Client: The target is a type II toxin-antitoxin system RelE/ParE family toxin from Flavobacteriaceae. What chemical problem does its surface pose for an antibody Fv?

Consultant: The site combines a helix rich in both acidic and basic side chains with a neighbouring patch of aliphatic and aromatic ones. A binder has to cover the greasy part without stripping water from charges it cannot pair. All the structures and binding effects we discuss are inferred by computation, not observed.

Client: Here are the sequences, numbered sequentially along each chain and not by an antibody scheme.

Target: MVRTIRWTSRADRIFTEILEFYYRSTKSKSYSRKLNREIDEVLELIKIYPFLGMPSDVAYTRVFVSGHFKIFYEVKPDEIVVQLVWDTRQDPEKFPLT

Starting design: VH: EVQLVESGGGLIQPGGSLRLSCAASGFTDGAPKMSWVRQAPGKGLEWVSVIDSDGDTDYADSVKGRFTISRDNSKNTLYLQMSSLRAEDTAVYYCARSEPGILKYWGQGTMVTVSS VL: DIQMTQSPFTLSASVGDRVTITCRASQSTSNLLNWYQQKPGKAPKLLIYAINGLQSGVPSRFSGSESGTDFTLTISSLQPEDFATYYCQQKHLFTSTFGQGTKVEIK

Here is the predicted structure of the unmutated complex.
Amino acid sequence: MVRTIRWTSRADRIFTEILEFYYRSTKSKSYSRKLNREIDEVLELIKIYPFLGMPSDVAYTRVFVSGHFKIFYEVKPDEIVVQLVWDTRQDPEKFPLT
Amino acid sequence: EVQLVESGGGLIQPGGSLRLSCAASGFTDGAPKMSWVRQAPGKGLEWVSVIDSDGDTDYADSVKGRFTISRDNSKNTLYLQMSSLRAEDTAVYYCARSEPGILKYWGQGTMVTVSS
Amino acid sequence: DIQMTQSPFTLSASVGDRVTITCRASQSTSNLLNWYQQKPGKAPKLLIYAINGLQSGVPSRFSGSESGTDFTLTISSLQPEDFATYYCQQKHLFTSTFGQGTKVEIK
Repeated sequence: MVRTIRWTSRADRIFTEILEFYYRSTKSKSYSRKLNREIDEVLELIKIYPFLGMPSDVAYTRVFVSGHFKIFYEVKPDEIVVQLVWDTRQDPEKFPLT
Repeated sequence: EVQLVESGGGLIQPGGSLRLSCAASGFTDGAPKMSWVRQAPGKGLEWVSVIDSDGDTDYADSVKGRFTISRDNSKNTLYLQMSSLRAEDTAVYYCARSEPGILKYWGQGTMVTVSS
Repeated sequence: DIQMTQSPFTLSASVGDRVTITCRASQSTSNLLNWYQQKPGKAPKLLIYAINGLQSGVPSRFSGSESGTDFTLTISSLQPEDFATYYCQQKHLFTSTFGQGTKVEIK
């Protein structure tokens, strides 16, 4: 069967902060809902094709680019682990993965 | 099998309005993401618009403010309302169904000609 | 304003030739770069999804690859049914962009 999606606590928190940022800045849920759906669609595709993302500089972590967002994930036998959803318009010095 | 059939094309003068329809059949999921793509005679493909499963829309800059994508899920029909038409809008218009990130199913297209 | 530049615009080839078509993105790339085939008077047909995924029913002579911002469609041994126009397409976050197309013609 196809792998399940698991979010690390850090990835979940950071993505939630992204969604909240867009909610507050646009004063509408519309963009955040649309973004959440687009990310979910990409993750469903990654479940089917786990190696769609390119190798990254972060150990065991692949990166998939969707617009100005990067999705960092690890492929495990039974799951896809989302390590980070990164907004590339943010300060690169704040990038949390090493 | 999935089938998409466009209609409503024709000859229209500049500044006119026209509504295209795309009848869909053979879908097994609810309200799929749908796109319009056009192709001017002898030219390449140009993405025009998309509507997602929740009804959110996006447009190419060349048509923003003039074109409106919509759907009627009870009729399995996609629409493109075009207004303020220009000669450069002359093209074959295809509807297409998106699967995540790809345009897997295409209609055969309907021709729109904008000419005086 | 994201643009996809395909090269060559036209390519003359013979049956059996190896054919390479390149698509270059003007900005940072999405891993959702797809290739379509279109024959005259017909709708486009998906060949390659997500750089190198072969769509069901597409012959194995078709392949895709990438290097930096350059994406390549390769036909390893051109067949008579492969004479067509080929388009790359990059999905962005909410929108999409097509390349201008490459026509593969009989030499």

What happens with VL leucine 93 to lysine, in CDR-L3?

Consultant: It is predicted to bind worse than the start, which remains the incumbent, our best design so far. The edit trades a hydrophobic side chain for a flexible, charged one. Neither design has a reliable placement on the target, so contacts cannot explain the difference.

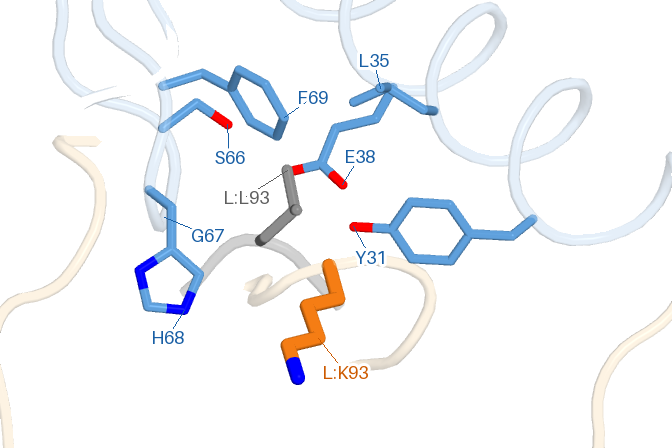
VL leucine 93 to lysine, with the old side chain gray, the new one orange and target residues, including Tyr31, Leu35 and Phe69, blue. Each close-up shows one of several predicted models, with close polar atoms joined by dashes; the discussion ignores those that don't recur across predictions.

Client: And VL leucine 32 to threonine, in CDR-L1?

Consultant: That comes out behind the incumbent in the prediction. Threonine is smaller and more polar, offering less surface to bury, but the docking stays uncertain and I cannot point to a lost interaction.

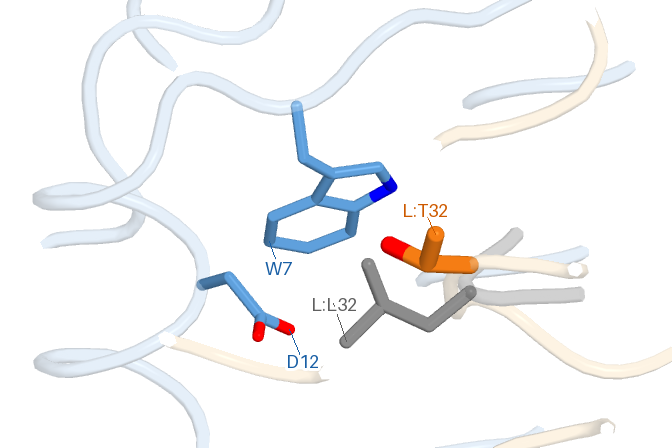
VL leucine 32 to threonine, with the old binder laid onto the new pose, beside target Trp7 and Asp12.

Client: What about VL leucine 93 to phenylalanine?

Consultant: A predicted loss, again without a dependable pose. Both a charged and an aromatic replacement trail leucine here, so hydrophobicity alone does not seem to describe the preference.

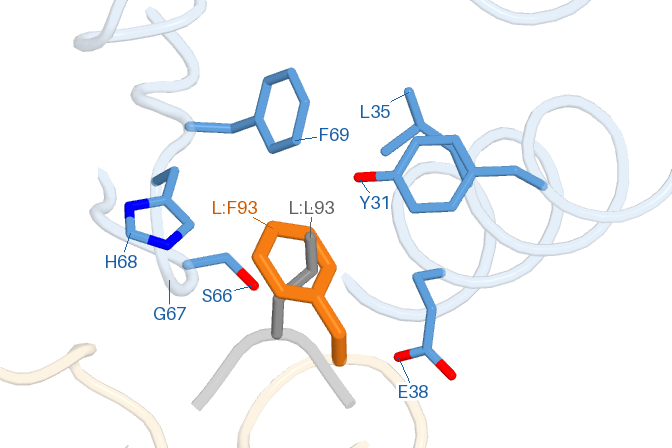
VL leucine 93 to phenylalanine, with target Tyr31, Leu35 and Phe69.

Client: How does VL asparagine 31 to methionine, in CDR-L1, fare?

Consultant: It is less likely to bind, by the model. Methionine gives up an amide that can donate and accept hydrogen bonds, though neither complex is defined well enough to identify a partner.

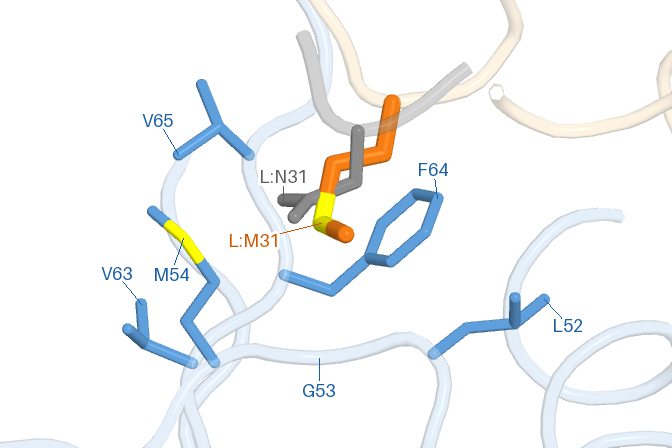
VL asparagine 31 to methionine, with target Met54, Phe64 and Val65.

Client: And VL histidine 92 to valine, in CDR-L3?

Consultant: The edit is predicted to impair binding. A polar ring becomes a small, branched hydrocarbon. With the binding mode unsettled before and after, the cause is unclear.

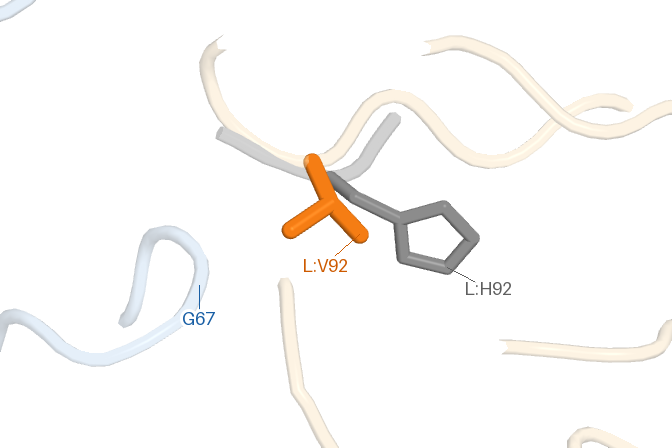
VL histidine 92 to valine, with target Gly67.

Client: What does VH aspartate 52 to leucine do in CDR-H2?

Consultant: It is predicted to bind worse, so the start is still the incumbent. Removing a negative charge could matter against a target with many basic residues, but there is no trustworthy pose to support that idea.

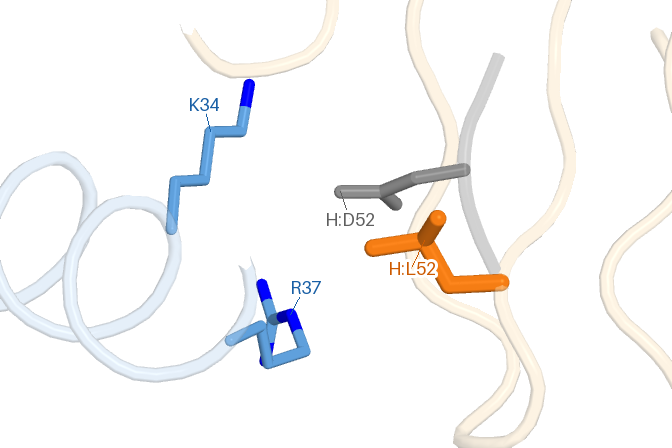
VH aspartate 52 to leucine, with target Lys34 and Arg37.

Client: How about VH proline 100 to alanine, in CDR-H3?

Consultant: That is a large predicted gain, and this design becomes the incumbent. The Fv now takes a well-defined position, with VH Ala100 against target Glu41 on the helix. Proline restricts the backbone and lacks an amide hydrogen, so alanine may let the loop settle into a shape that fits there. The edit is carried forward.

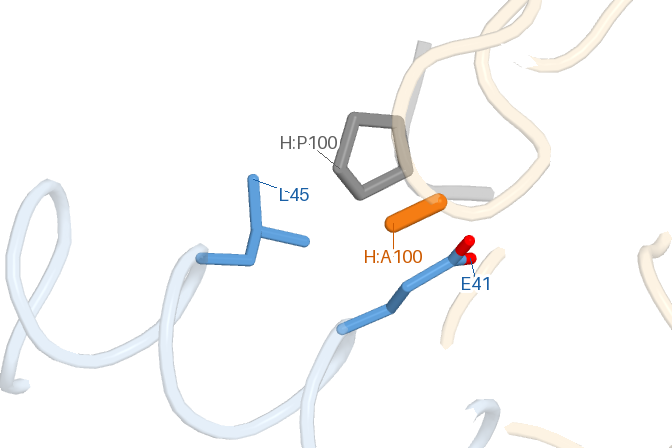
VH proline 100 to alanine, with target Glu41 and Leu45.

Client: On that background, what about VL phenylalanine 94 to leucine, in CDR-L3?

Consultant: It comes out far behind in the prediction. VL Phe94 nestles among target Tyr31, Lys34, Leu35 and Glu38, and with leucine the Fv loses its reliable placement altogether. The flat ring probably covers this stretch of helix, including the hydrocarbon stems of the charged residues, in a way that leucine cannot.

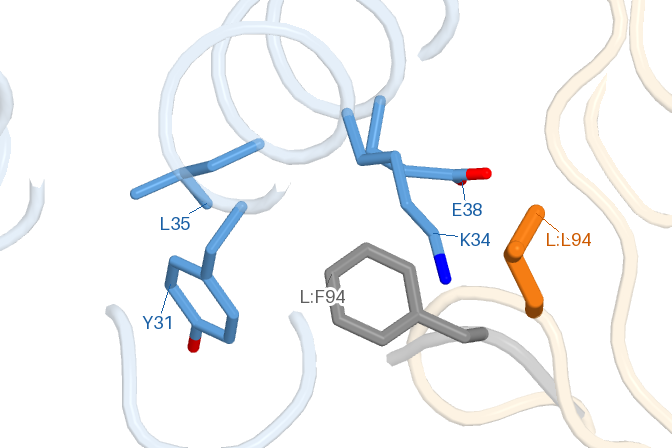
VL phenylalanine 94 to leucine, with the variant laid onto the earlier design's pose, beside target Tyr31, Lys34, Leu35 and Glu38.

Client: And VH isoleucine 102 to leucine, in CDR-H3?

Consultant: The design is predicted to bind worse than the incumbent. Isoleucine rests against target Leu45, whereas leucine only grazes it. A backbone hydrogen bond between VL Thr29 and target Gly67 also disappears. The two side chains are isomers, which suggests that the position of the branch matters for this fit.

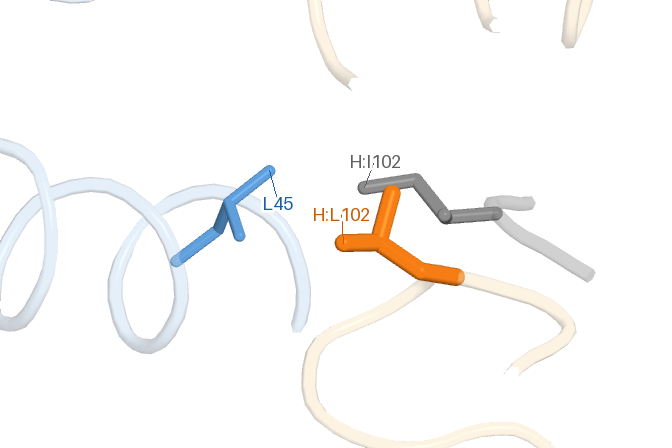
VH isoleucine 102 to leucine, with target Leu45.

Client: What comes of VL alanine 50 to tyrosine, in CDR-L2?

Consultant: A large predicted loss. Alanine sits against target Leu52, while the tyrosine design has no dependable docking. The likely reading is that a methyl group fits this close approach and a bulky ring crowds it.

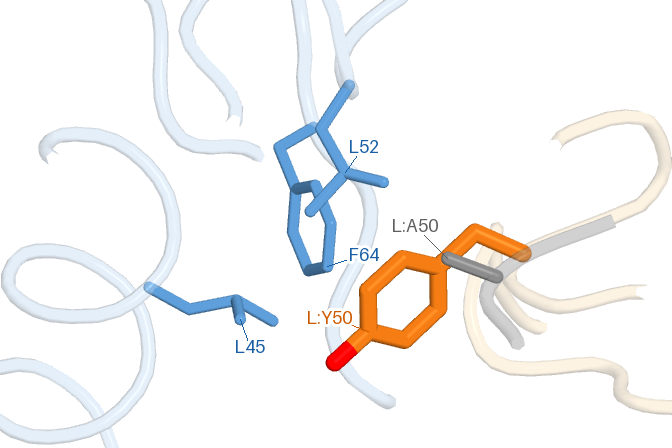
VL alanine 50 to tyrosine, with target Leu45, Leu52 and Phe64.

Client: And VL phenylalanine 94 to tryptophan?

Consultant: It is less likely to bind, by the model, though the drop is smaller than with leucine. Tryptophan keeps the contacts with target Tyr31, Lys34 and Leu35 but loses the one with Glu38. Together, the variants suggest that an aromatic ring holds the pose and that phenylalanine's size and shape suit it best.

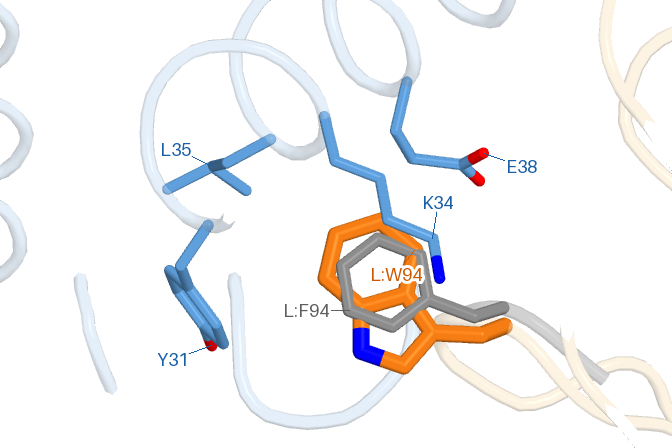
VL phenylalanine 94 to tryptophan, with target Tyr31, Lys34, Leu35 and Glu38.

Client: What about VL serine 30 to valine, in CDR-L1?

Consultant: That is predicted to impair binding. Serine just brushes target Val65, and valine finds no consistent contact. The backbone hydrogen bond from VL Thr29 to target Gly67 is lost too. A branched side chain may shift the loop while burying nothing in return.

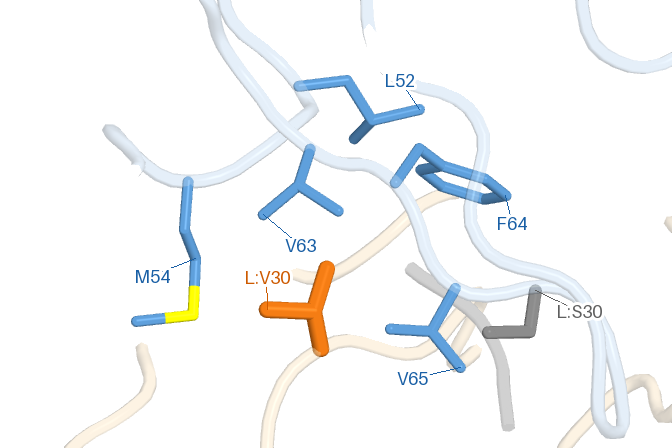
VL serine 30 to valine, with the old binder laid onto the new pose, beside target Val63, Phe64 and Val65.

Client: How does VL tyrosine 49 to phenylalanine fare, in the framework beside CDR-L2?

Consultant: It comes out ahead in the prediction and joins VH Ala100 in the new incumbent. Either ring lies against the target's own Tyr49, so the contacts do not explain the gain. Perhaps dropping the hydroxyl lowers the cost of burial in a greasy spot. The bond between VL Thr29 and target Gly67 disappears here as well, so its loss alone is a poor explanation for the earlier setbacks.

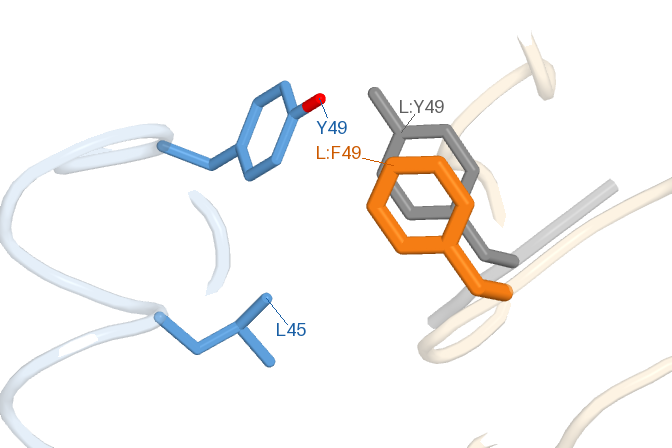
VL tyrosine 49 to phenylalanine, with target Leu45 and Tyr49.

Client: And VL lysine 91 to arginine, in CDR-L3?

Consultant: It is predicted to bind far worse than the incumbent. Lysine forms a salt bridge with target Glu38, and arginine reaches both Glu38 and Glu41. Elsewhere, target Arg37 gains salt bridges with VH Asp52 and Asp56 and closer contact with VH Asp52, while losing its hydrogen bond with VH Ser53.

Those contacts do not account for so large a loss. Burying charges costs hydration, and the broader arginine group may force a less favorable arrangement. Extra salt bridges need not mean stronger predicted binding.

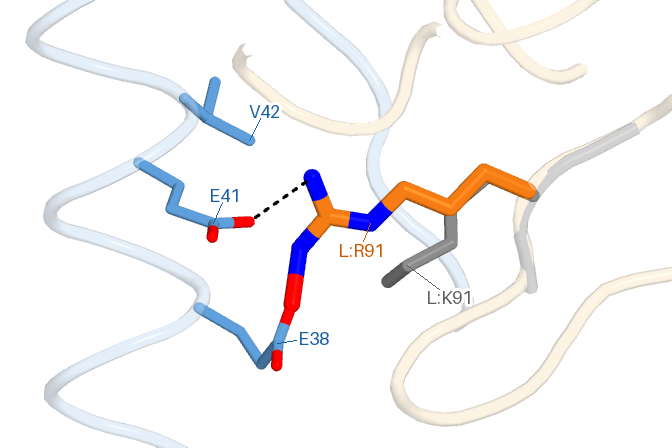
VL lysine 91 to arginine, with target Glu38, Glu41 and Val42.

Client: What happens with VL asparagine 52 to arginine, in CDR-L2?

Consultant: The design is far more likely to bind, by the model, and becomes the incumbent. Asparagine hardly reaches target Leu52, while the longer arginine hydrogen-bonds to that residue's backbone. A backbone carbonyl can give arginine a partner even at a hydrophobic residue. The VH Ala100 backbone also gains a hydrogen bond to target Glu41, and VL Ala50 now meets target Phe64. The benefit may therefore come from better seating of both chains.

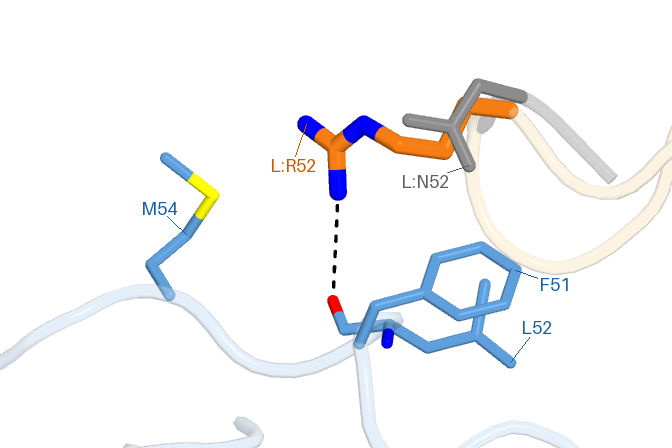
VL asparagine 52 to arginine, with target Phe51, Leu52 and Met54.

Client: And VH serine 53 to glycine, in CDR-H2?

Consultant: Predicted binding is about unchanged, so the incumbent keeps serine. Glycine gives up the hydrogen bond to target Arg37 and only skims that residue, but VH Asp52 gains a salt bridge to it. One interaction plausibly compensates for the other.

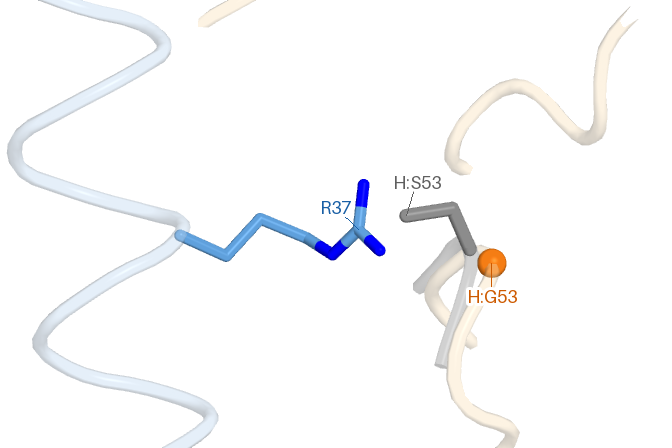
VH serine 53 to glycine, with target Arg37.

Client: Which design is best overall?

Consultant: The one combining VH proline 100 to alanine, VL tyrosine 49 to phenylalanine and VL asparagine 52 to arginine. It is predicted to bind far better than the start, with a confidently modelled interface.

Final design: VH: EVQLVESGGGLIQPGGSLRLSCAASGFTDGAPKMSWVRQAPGKGLEWVSVIDSDGDTDYADSVKGRFTISRDNSKNTLYLQMSSLRAEDTAVYYCARSEAGILKYWGQGTMVTVSS VL: DIQMTQSPFTLSASVGDRVTITCRASQSTSNLLNWYQQKPGKAPKLLIFAIRGLQSGVPSRFSGSESGTDFTLTISSLQPEDFATYYCQQKHLFTSTFGQGTKVEIK

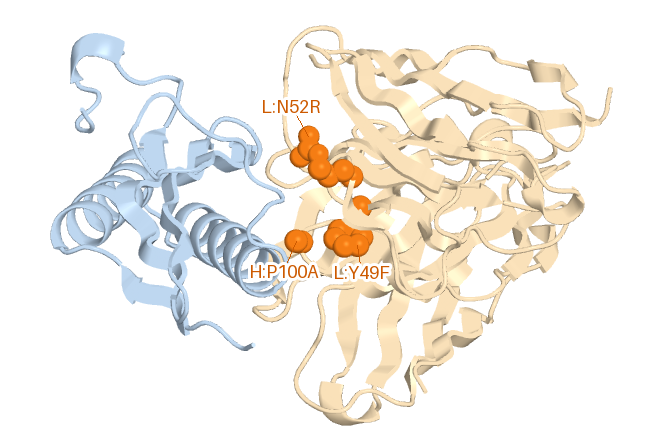
The whole final complex, with the target pale blue, the binder pale orange and the side chains that differ from the start as orange spheres.

Client: So what does this target want from a binder?

Consultant: The predictions favor closely fitted hydrophobic side chains beside matched charges. VL Phe94 is the preferred ring for the helix around target Tyr31 and Leu35, and VH Ile102 has the shape for target Leu45. VL Phe49 and a small VL Ala50 cover the patch of target Leu45, Tyr49, Leu52 and Phe64. VL Leu32 and Leu93 add contact with target Phe64 and Phe69, respectively.

Along the charged helix, the modelled interface pairs VL Lys91 with target Glu38, and VH Lys33 with both Glu38 and Glu41. VH Asp56 and Asp58 answer target Arg33 and Lys34, although no edit tests these VH salt bridges. Hydrogen bonds involving backbone complete the fit: VH Ala100 to target Glu41, the long VL Arg52 to target Leu52, and VL Asn31 to target Val65. VH position 53 tolerates serine or glycine.

The predictions argue most strongly against proline at VH 100, a bulky ring at VL 50, leucine at VL 94 and arginine at VL 91. Even a chemically conservative edit can carry a large predicted cost at this site.